Side-chain edits in a nanobody designed against ribosomal protein bS6

The target is small ribosomal subunit protein bS6 from Bacillota, or possibly one domain of it.

Target sequence: MAKVNAKYEAMVVFSLAKGEDAVKELIEKFKAQIEENATLESVDESWGKRKLAYPINDELDGYYVIYTFESTPAYPAEFTRKVNITDGVLRSLVTVK

Starting nanobody, numbered sequentially along the chain: QVQLVESGGGLVQAGGSLRLACIASGRTDIIYTMAWFRQAPGKEREFVAAINWSGDRTYYGESVKGRFTISRDNAKNTVYLQMNRLKPEDTAVYFCAAGRVVYFDDLPPEFLDFWGQGTQVTVSS

Predicted complex (target, then binder):
């Protein structure tokens, strides 16, 4: 994979265990990080709170956010690293568009 | 379009080994992750193993960790699954799958765009 800008879609599922205000803070945290390191195209919250197809960390629900951005291949790796060490994230997945 | 063809399935005694192969052809430039899933009769597809395109990251399901090894040969667009110390509960149809996912902590099957037809593995006691 060469160093070529591409469009990425990152789905992040946030835990609702600490309430909706905690989720909103995390959504904005990652939005700001993407804006500093990539070209943010959208933040889609329309999926919202949904039942998980299967439990994650014994939680049955999560709050879904889809970030779409353009960056070099180096940034999705960094994004994933930061998401994976953040309390309040249940799942993350990045695809190339 | 991407085509995936599995091979290497068959009948083997418990404790034995098999090596599965999955050959990808077509638009392989759009594949970032290849994976193996399996499905026993009456059960949902179960994640077995995955490997990214560069081969430096591998993932294993808990029921196979330590016994199965996923590897790849990029020159042949082929992914292998070495299955050792096979048990009767490993009996299933094994499917190769591929897609555009680059990073994940969990790989649900709906995020894989391309699937092979499957190869039967039967482990006798």
């Amino acid at each position: 994979m060469a160093k070529v800008n591409a469009k990425y879609e990152a789905m992040v599922v946030f835990s609702l265990a600490k309430g909706e205000d905690a989720v909103k803070e995390l959504i904005e945290k990652f939005k700001a990080q993407i804006e500093e390191n990539a070209t943010l195209e959208s933040v889609d919250e329309s999926w919202g709170k949904r039942k998980l197809a299967y439990p994650i960390n014994d939680e049955l629900d999560g709050y879904y956010v889809i970030y779409t951005f353009e960056s070099t291949p180096a940034y999705p790796a960094e994004f994933t690293r930061k998401v994976n060490i953040t309390d309040g994230v249940l799942r993350s997945l990045v695809t190339v568009k | 379009q991407v085509q995936l063809v599995e091979s290497g399935g068959g009948l083997v005694q418990a404790g034995g080994s098999l090596r599965l192969a999955c050959i990808a052809s077509g638009r392989t430039d759009i594949i970032y992750t290849m994976a193996w899933f399996r499905q026993a009769p009456g059960k949902e597809r179960e994640f077995v193993a995955a490997i990214n395109w560069s081969g430096d990251r591998t993932y294993y399901g808990e029921s196979v960790k330590g016994r199965f090894t996923i590897s790849r040969d990029n020159a042949k667009n082929t992914v292998y699954l070495q299955m050792n110390r096979l048990k009767p509960e490993d009996t299933a149809v094994y499917f190769c799958a591929a897609g555009r996912v680059v990073y994940f902590d969990d790989l649900p099957p709906e995020f894989l765009d391309f699937w092979g037809q499957g190869t039967q593995v039967t482990v006798s006691s």

Every structure here was computed, and every effect on binding reflects a prediction model's judgment of the interface, not a measurement.

The first mutant changed I to M at position 31 and Y to L at position 32 in CDR1, plus F to L at position 111 in CDR3. It scored below the starting design. The model placed neither nanobody reliably on the target, so contacts could not explain the drop.

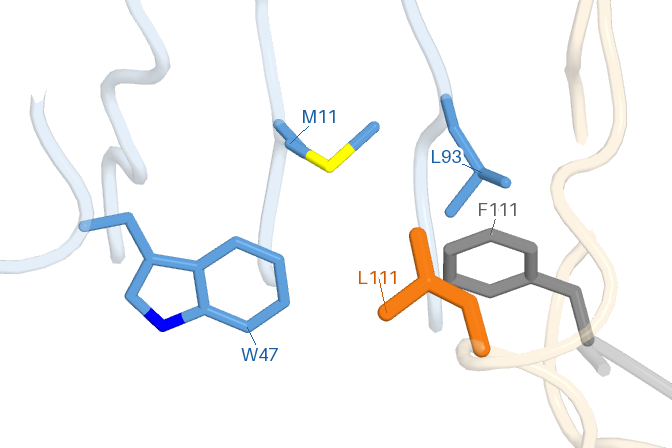
F to L at position 111 near target M11, W47 and L93, with the old side chain gray, the new one orange and target residues blue. Only one of the repeated predictions is pictured each time, with dashes for its possible hydrogen bonds; the text goes by what most predictions agree on, which may be fewer bonds.

Y to N at position 32, with R to K at position 100 and F to L at position 111 in CDR3, was less likely to bind, by the model. Both rings were lost while the positive charge was kept, and the placement stayed uncertain.

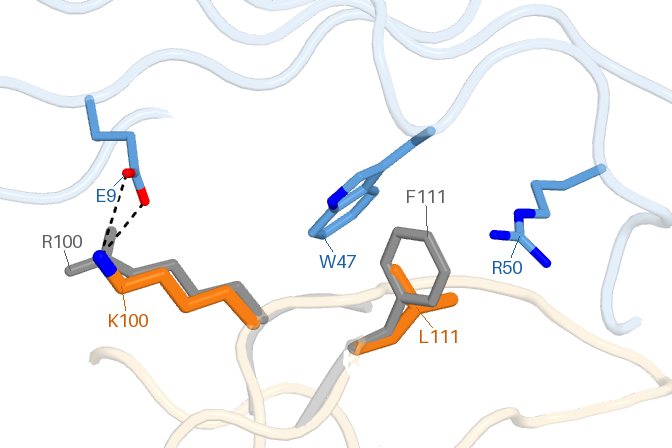
R to K at position 100 and F to L at position 111 near target E9, W47 and R50, with the old binder overlaid on the new pose.

F to Y at position 111, on its own, scored about level with the start. The new tyrosine did settle against L93 on a target strand, but that brought no clear gain, and the start remained the current lead.

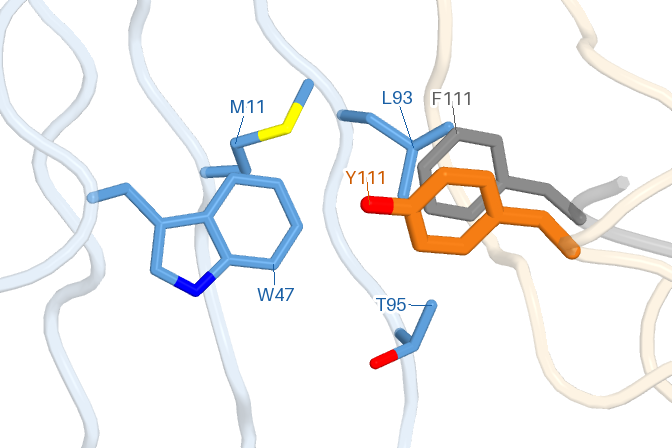
F to Y at position 111 near target M11, W47, L93 and T95.

With Y to W at position 103 in CDR3, the modelled interaction got weaker. The larger ring left the nanobody without a dependable binding position.

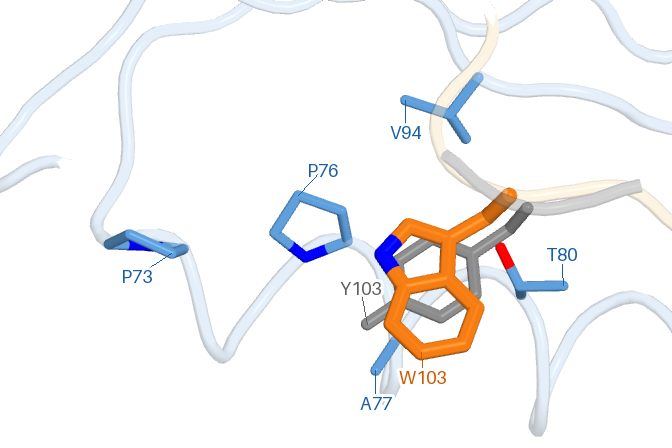
Y to W at position 103 near target P76, A77, T80 and V94.

Y to A at position 32 together with Y to V at position 103 also scored below the start. Trading both tyrosines for small nonpolar residues gave no trustworthy contacts to interpret.

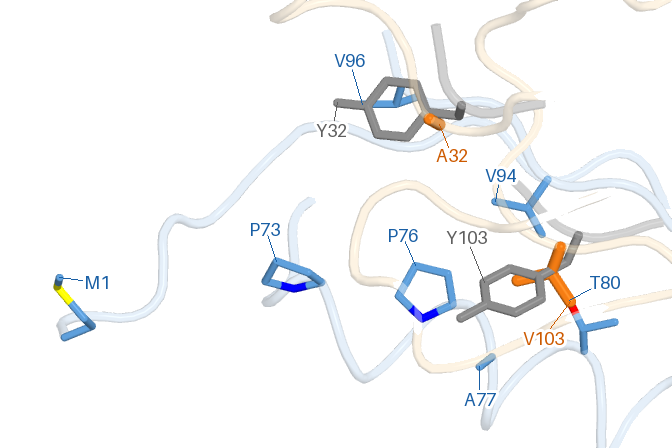
Y to V at position 103 and Y to A at position 32, shown with target P76, T80, V94 and V96.

The next mutant had R to Y at position 100, V to I at position 102 and F to N at position 111. The modelled interface deteriorated. The docking was still unresolved, and none of these CDR3 edits could be singled out.

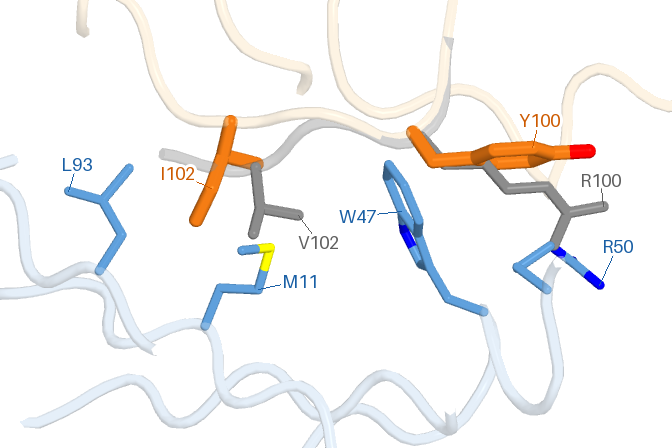
V to I at position 102 and R to Y at position 100 near target M11, W47, R50 and L93, with the old binder overlaid on the new pose.

Y to S at position 103 with D to N at position 105 made the nanobody far more likely to bind, by the model, and this became the current lead. CDR3 now had a well-defined place. Binder S103 hydrogen-bonded to T80 and the backbone of P76 in a target helix, and paired its own backbone with target V94. Binder N105 hydrogen-bonded to target N84, lay against R91 and S92, and bonded to the S92 backbone through both main chain and side chain.

This pattern suggested that CDR3 ran along a target strand like an added sheet strand, with a small serine fitting beside the helix where a ring might not. The two edits came together, so their shares of the gain were unknown.

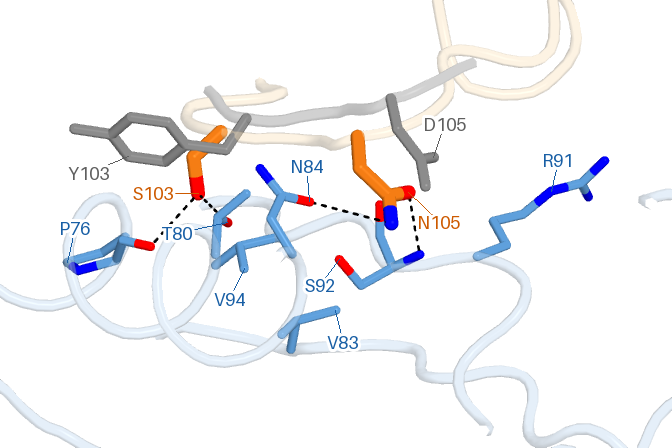
Y to S at position 103 and D to N at position 105 with target P76, T80, N84, R91, S92 and V94.

P to F at position 108 in CDR3 left the modelled interaction essentially unchanged. The proline had rested against target R91, and the ring reached target M11 as well. The extra contact did not pay off here, and the edit was set aside.

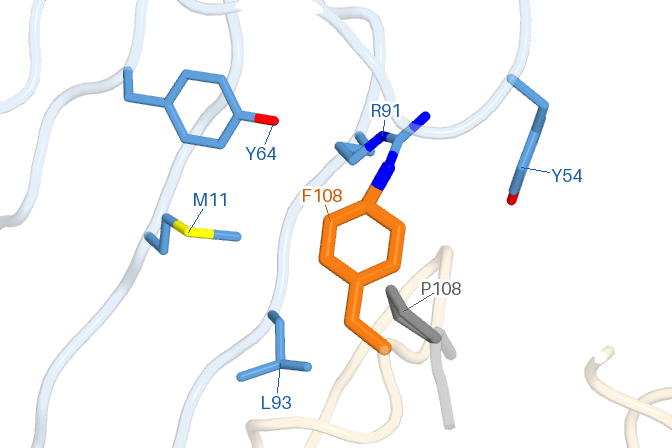
P to F at position 108 near target M11, Y54, R91 and L93.

V to Y at position 101 scored far below the current lead. The valine had sat against L93 and T95 on the target strand, and with tyrosine the model lost its clear placement. A compact, beta-branched residue suits strand pairing, and the ring may have been too bulky.

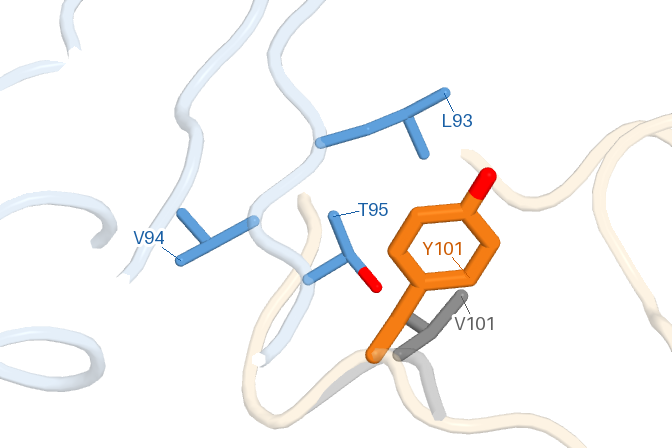
V to Y at position 101 beside target L93, V94 and T95.

With D to S at position 29, D to F at position 106 and P to F at position 108, the modelled interface improved, and all three edits entered the current lead. Position 29, in CDR1, had no consistent target contact either way. Binder D106 gave up a hydrogen bond to target Y54 and a salt bridge with R91, while F106 lay against both residues. Binder F108 now reached target M11, Y54 and L93 in addition to R91, although N105 lost its packing against target S92.

Aromatic rings can cover a tyrosine and the long arginine side chain, which plausibly outweighed the lost salt bridge. Since F108 alone had been neutral, the gain seemed to need at least one of the other edits.

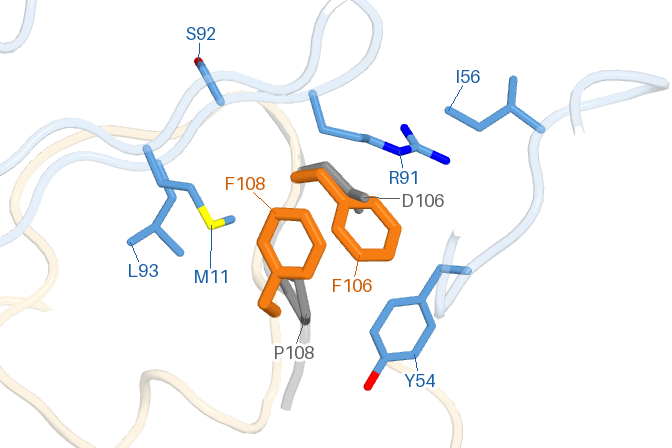
D to F at position 106 and P to F at position 108 with target M11, Y54, R91 and L93.

Y to L at position 32 plus N to L at position 105 made the modelled interaction much weaker, and the pose became unreliable. Binder Y32 had touched target V96, and N105 had bonded to target N84 and S92. Leucine cannot make side-chain hydrogen bonds, a plausible cause, though the CDR1 edit may have contributed.

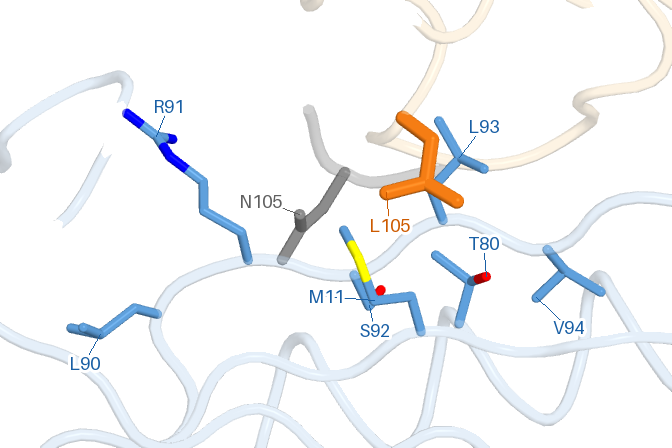
N to L at position 105 near target T80, R91 and S92, with the mutant overlaid on the earlier pose.

A mutant with S to R at position 103 and F to R at position 104 was far less likely to bind, by the model. No convincing placement survived. Long, charged side chains were probably poor substitutes for the serine tucked against target P76 and T80 and the ring resting on target L93.

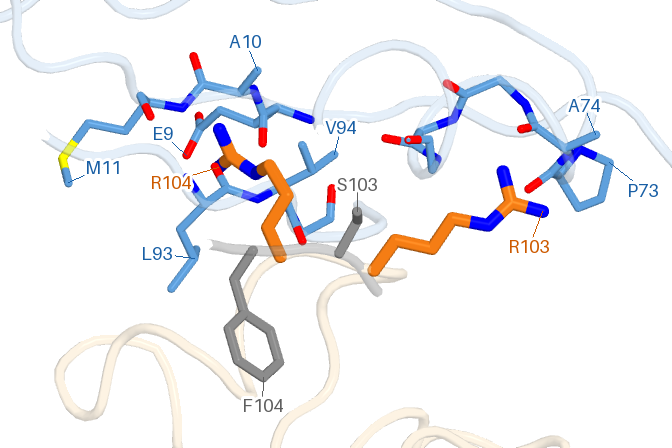
S to R at position 103 and F to R at position 104 near target P76, L93 and V94, with the mutant overlaid on the earlier pose.

R to S at position 57 in CDR2, V to F at position 102 and F to T at position 104 together scored far below the current lead, with no settled pose. Binder R57 had only grazed target A77. Binder V102 had nestled among target Y8, P76, V94 and V96 while pairing its backbone with V94. Crowding that spot or removing the F104 ring from target L93 seemed the likelier causes.

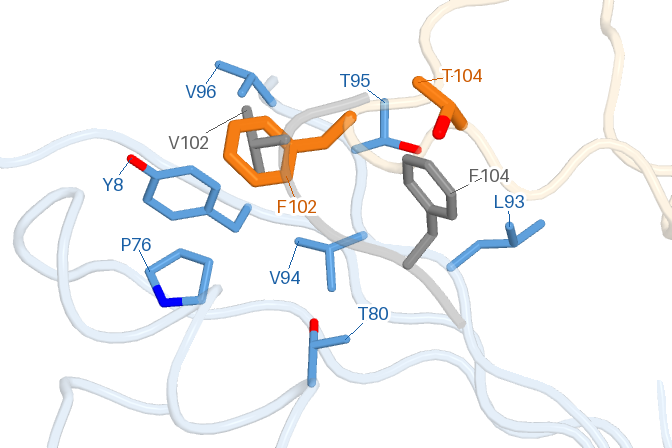
V to F at position 102 and F to T at position 104 near target Y8, P76, L93, V94 and V96.

After R to Y at position 100 and F to L at position 111, the modelled interface deteriorated sharply and the docking became uncertain. Binder R100 had leaned on target V96 and paired with its backbone, while F111 had covered target M11 and L93. Leucine may have covered that patch poorly, but it was never tested alone.

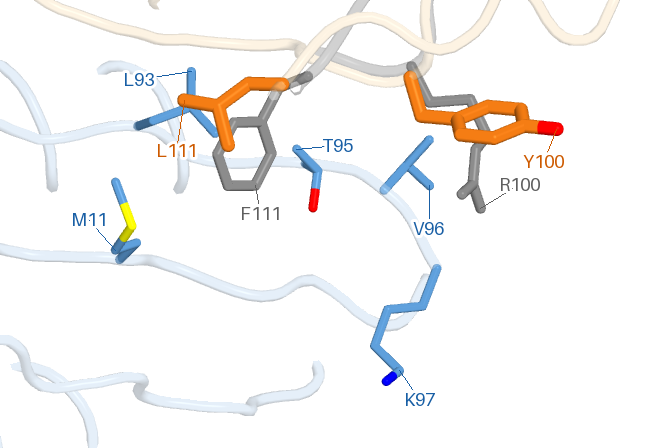
R to Y at position 100 and F to L at position 111 near target M11, L93 and V96.

S to V at position 103 with F to E at position 106 left the modelled interaction far weaker. Valine lacked the hydroxyl that had bonded to the target helix, and glutamate replaced the ring against target Y54 and R91. Despite a charge complementary to R91, the model found no dependable arrangement.

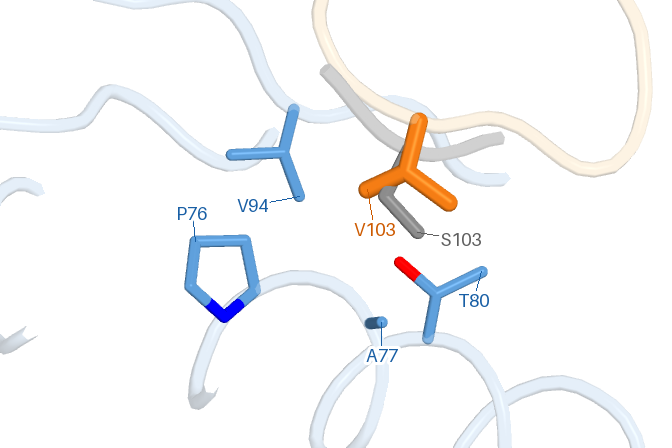
S to V at position 103 beside target P76, A77, T80 and V94.

S to A at position 103, alone, scored far below the current lead. The alanine still touched target P76, T80 and V94 and kept the backbone pairing with V94, but the hydrogen bonds to P76 and T80 vanished. Binder F108 also lost contact with target L93. Because only a hydroxyl was removed, this was the clearest evidence that small size was not enough here.

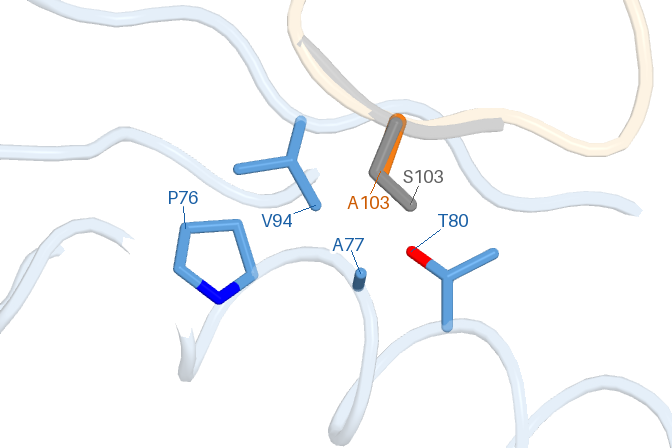
S to A at position 103 beside target P76, A77, T80 and V94.

With F to L at position 104 and F to Y at position 106, the modelled interaction got much weaker. Binder L104 still met target L93. Binder Y106 kept target R91 and gained a backbone bond to S92, but no longer touched Y54, and binder V101 came away from target L93. The lost packing may have mattered more than the new bond.

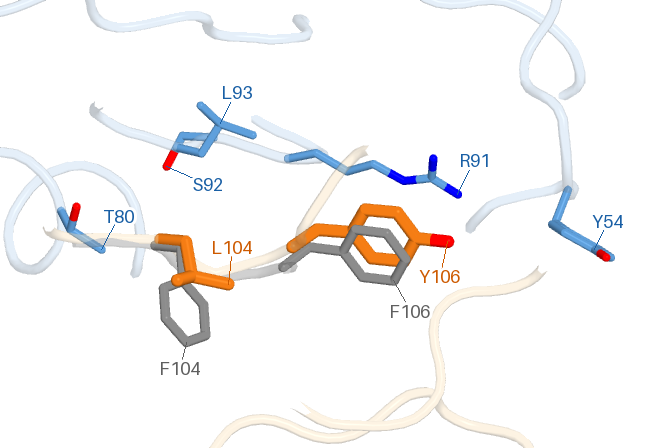
F to Y at position 106 and F to L at position 104 near target Y54, R91, S92 and L93.

V to Q at position 101, S to M at position 103 and F to K at position 111 made binding far less likely, by the model, and left the placement in doubt. Polar side chains replaced the nonpolar ones around target L93 and M11, and the serine hydroxyl was gone again. Any of these could have contributed.

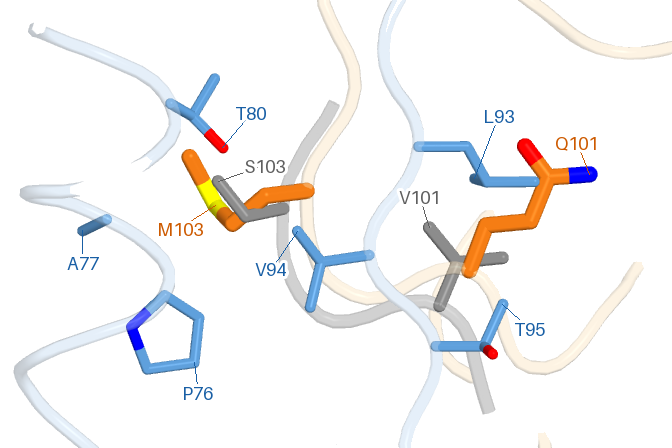
S to M at position 103 and V to Q at position 101 near target P76, T80, L93 and T95.

F to Y at position 111 scored above the current lead and was kept. Both rings lay against target M11 and L93, so the contacts did not explain the gain. The same edit had been neutral in the starting design, which suggested that its value depended on the edits made since.

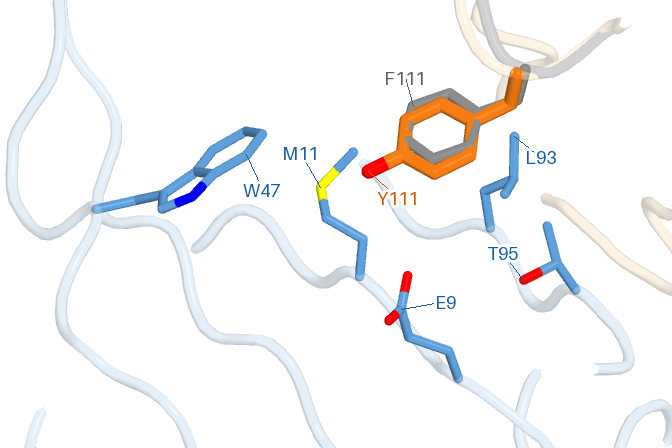
F to Y at position 111 near target E9, M11, W47, L93 and T95.

That mutant was the best overall, with a confidently predicted interface and a score far above the start. It carried S29, S103, N105, F106, F108 and Y111.

Final sequence: QVQLVESGGGLVQAGGSLRLACIASGRTSIIYTMAWFRQAPGKEREFVAAINWSGDRTYYGESVKGRFTISRDNAKNTVYLQMNRLKPEDTAVYFCAAGRVVSFNFLFPEYLDFWGQGTQVTVSS

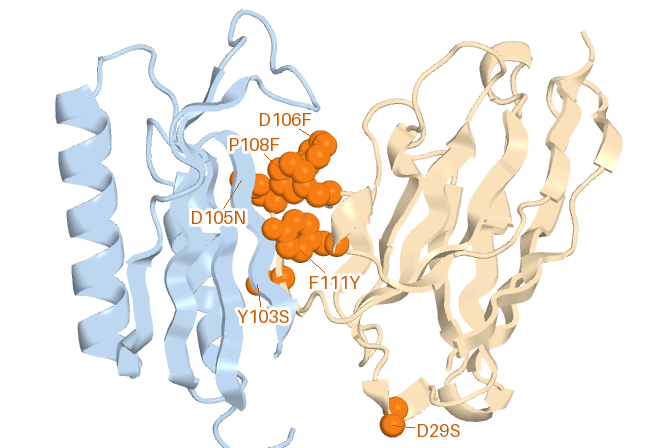
The final complex, with the target pale blue, the binder pale orange and side chains that differ from the start as orange spheres.

Against this target, the predictions favor a CDR3 that pairs along a strand, with binder R100, V102, S103 and N105 bonding to the backbones of target V96, V94 and S92. The best-supported side chain is serine at 103, small and able to hydrogen-bond to target P76 and T80. Compact valines appear to suit 101 and 102, and asparagine suits 105, where its bond to target S92 persisted in the final design although the one to N84 did not.

The predictions also favor aromatic cover for target M11, Y54, R91 and L93, supplied by phenylalanines at binder 104, 106 and 108 and tyrosine at 111. Binder P109 and E110 add contact with target Y54, and Y32 rests on target V96. The clearest things to avoid are losing the hydroxyl at 103 and putting a large ring at 101. Bulk at 102, leucine at 105 and nonaromatic residues at 104, 106 or 111 also look unfavorable, though that evidence came from combined edits.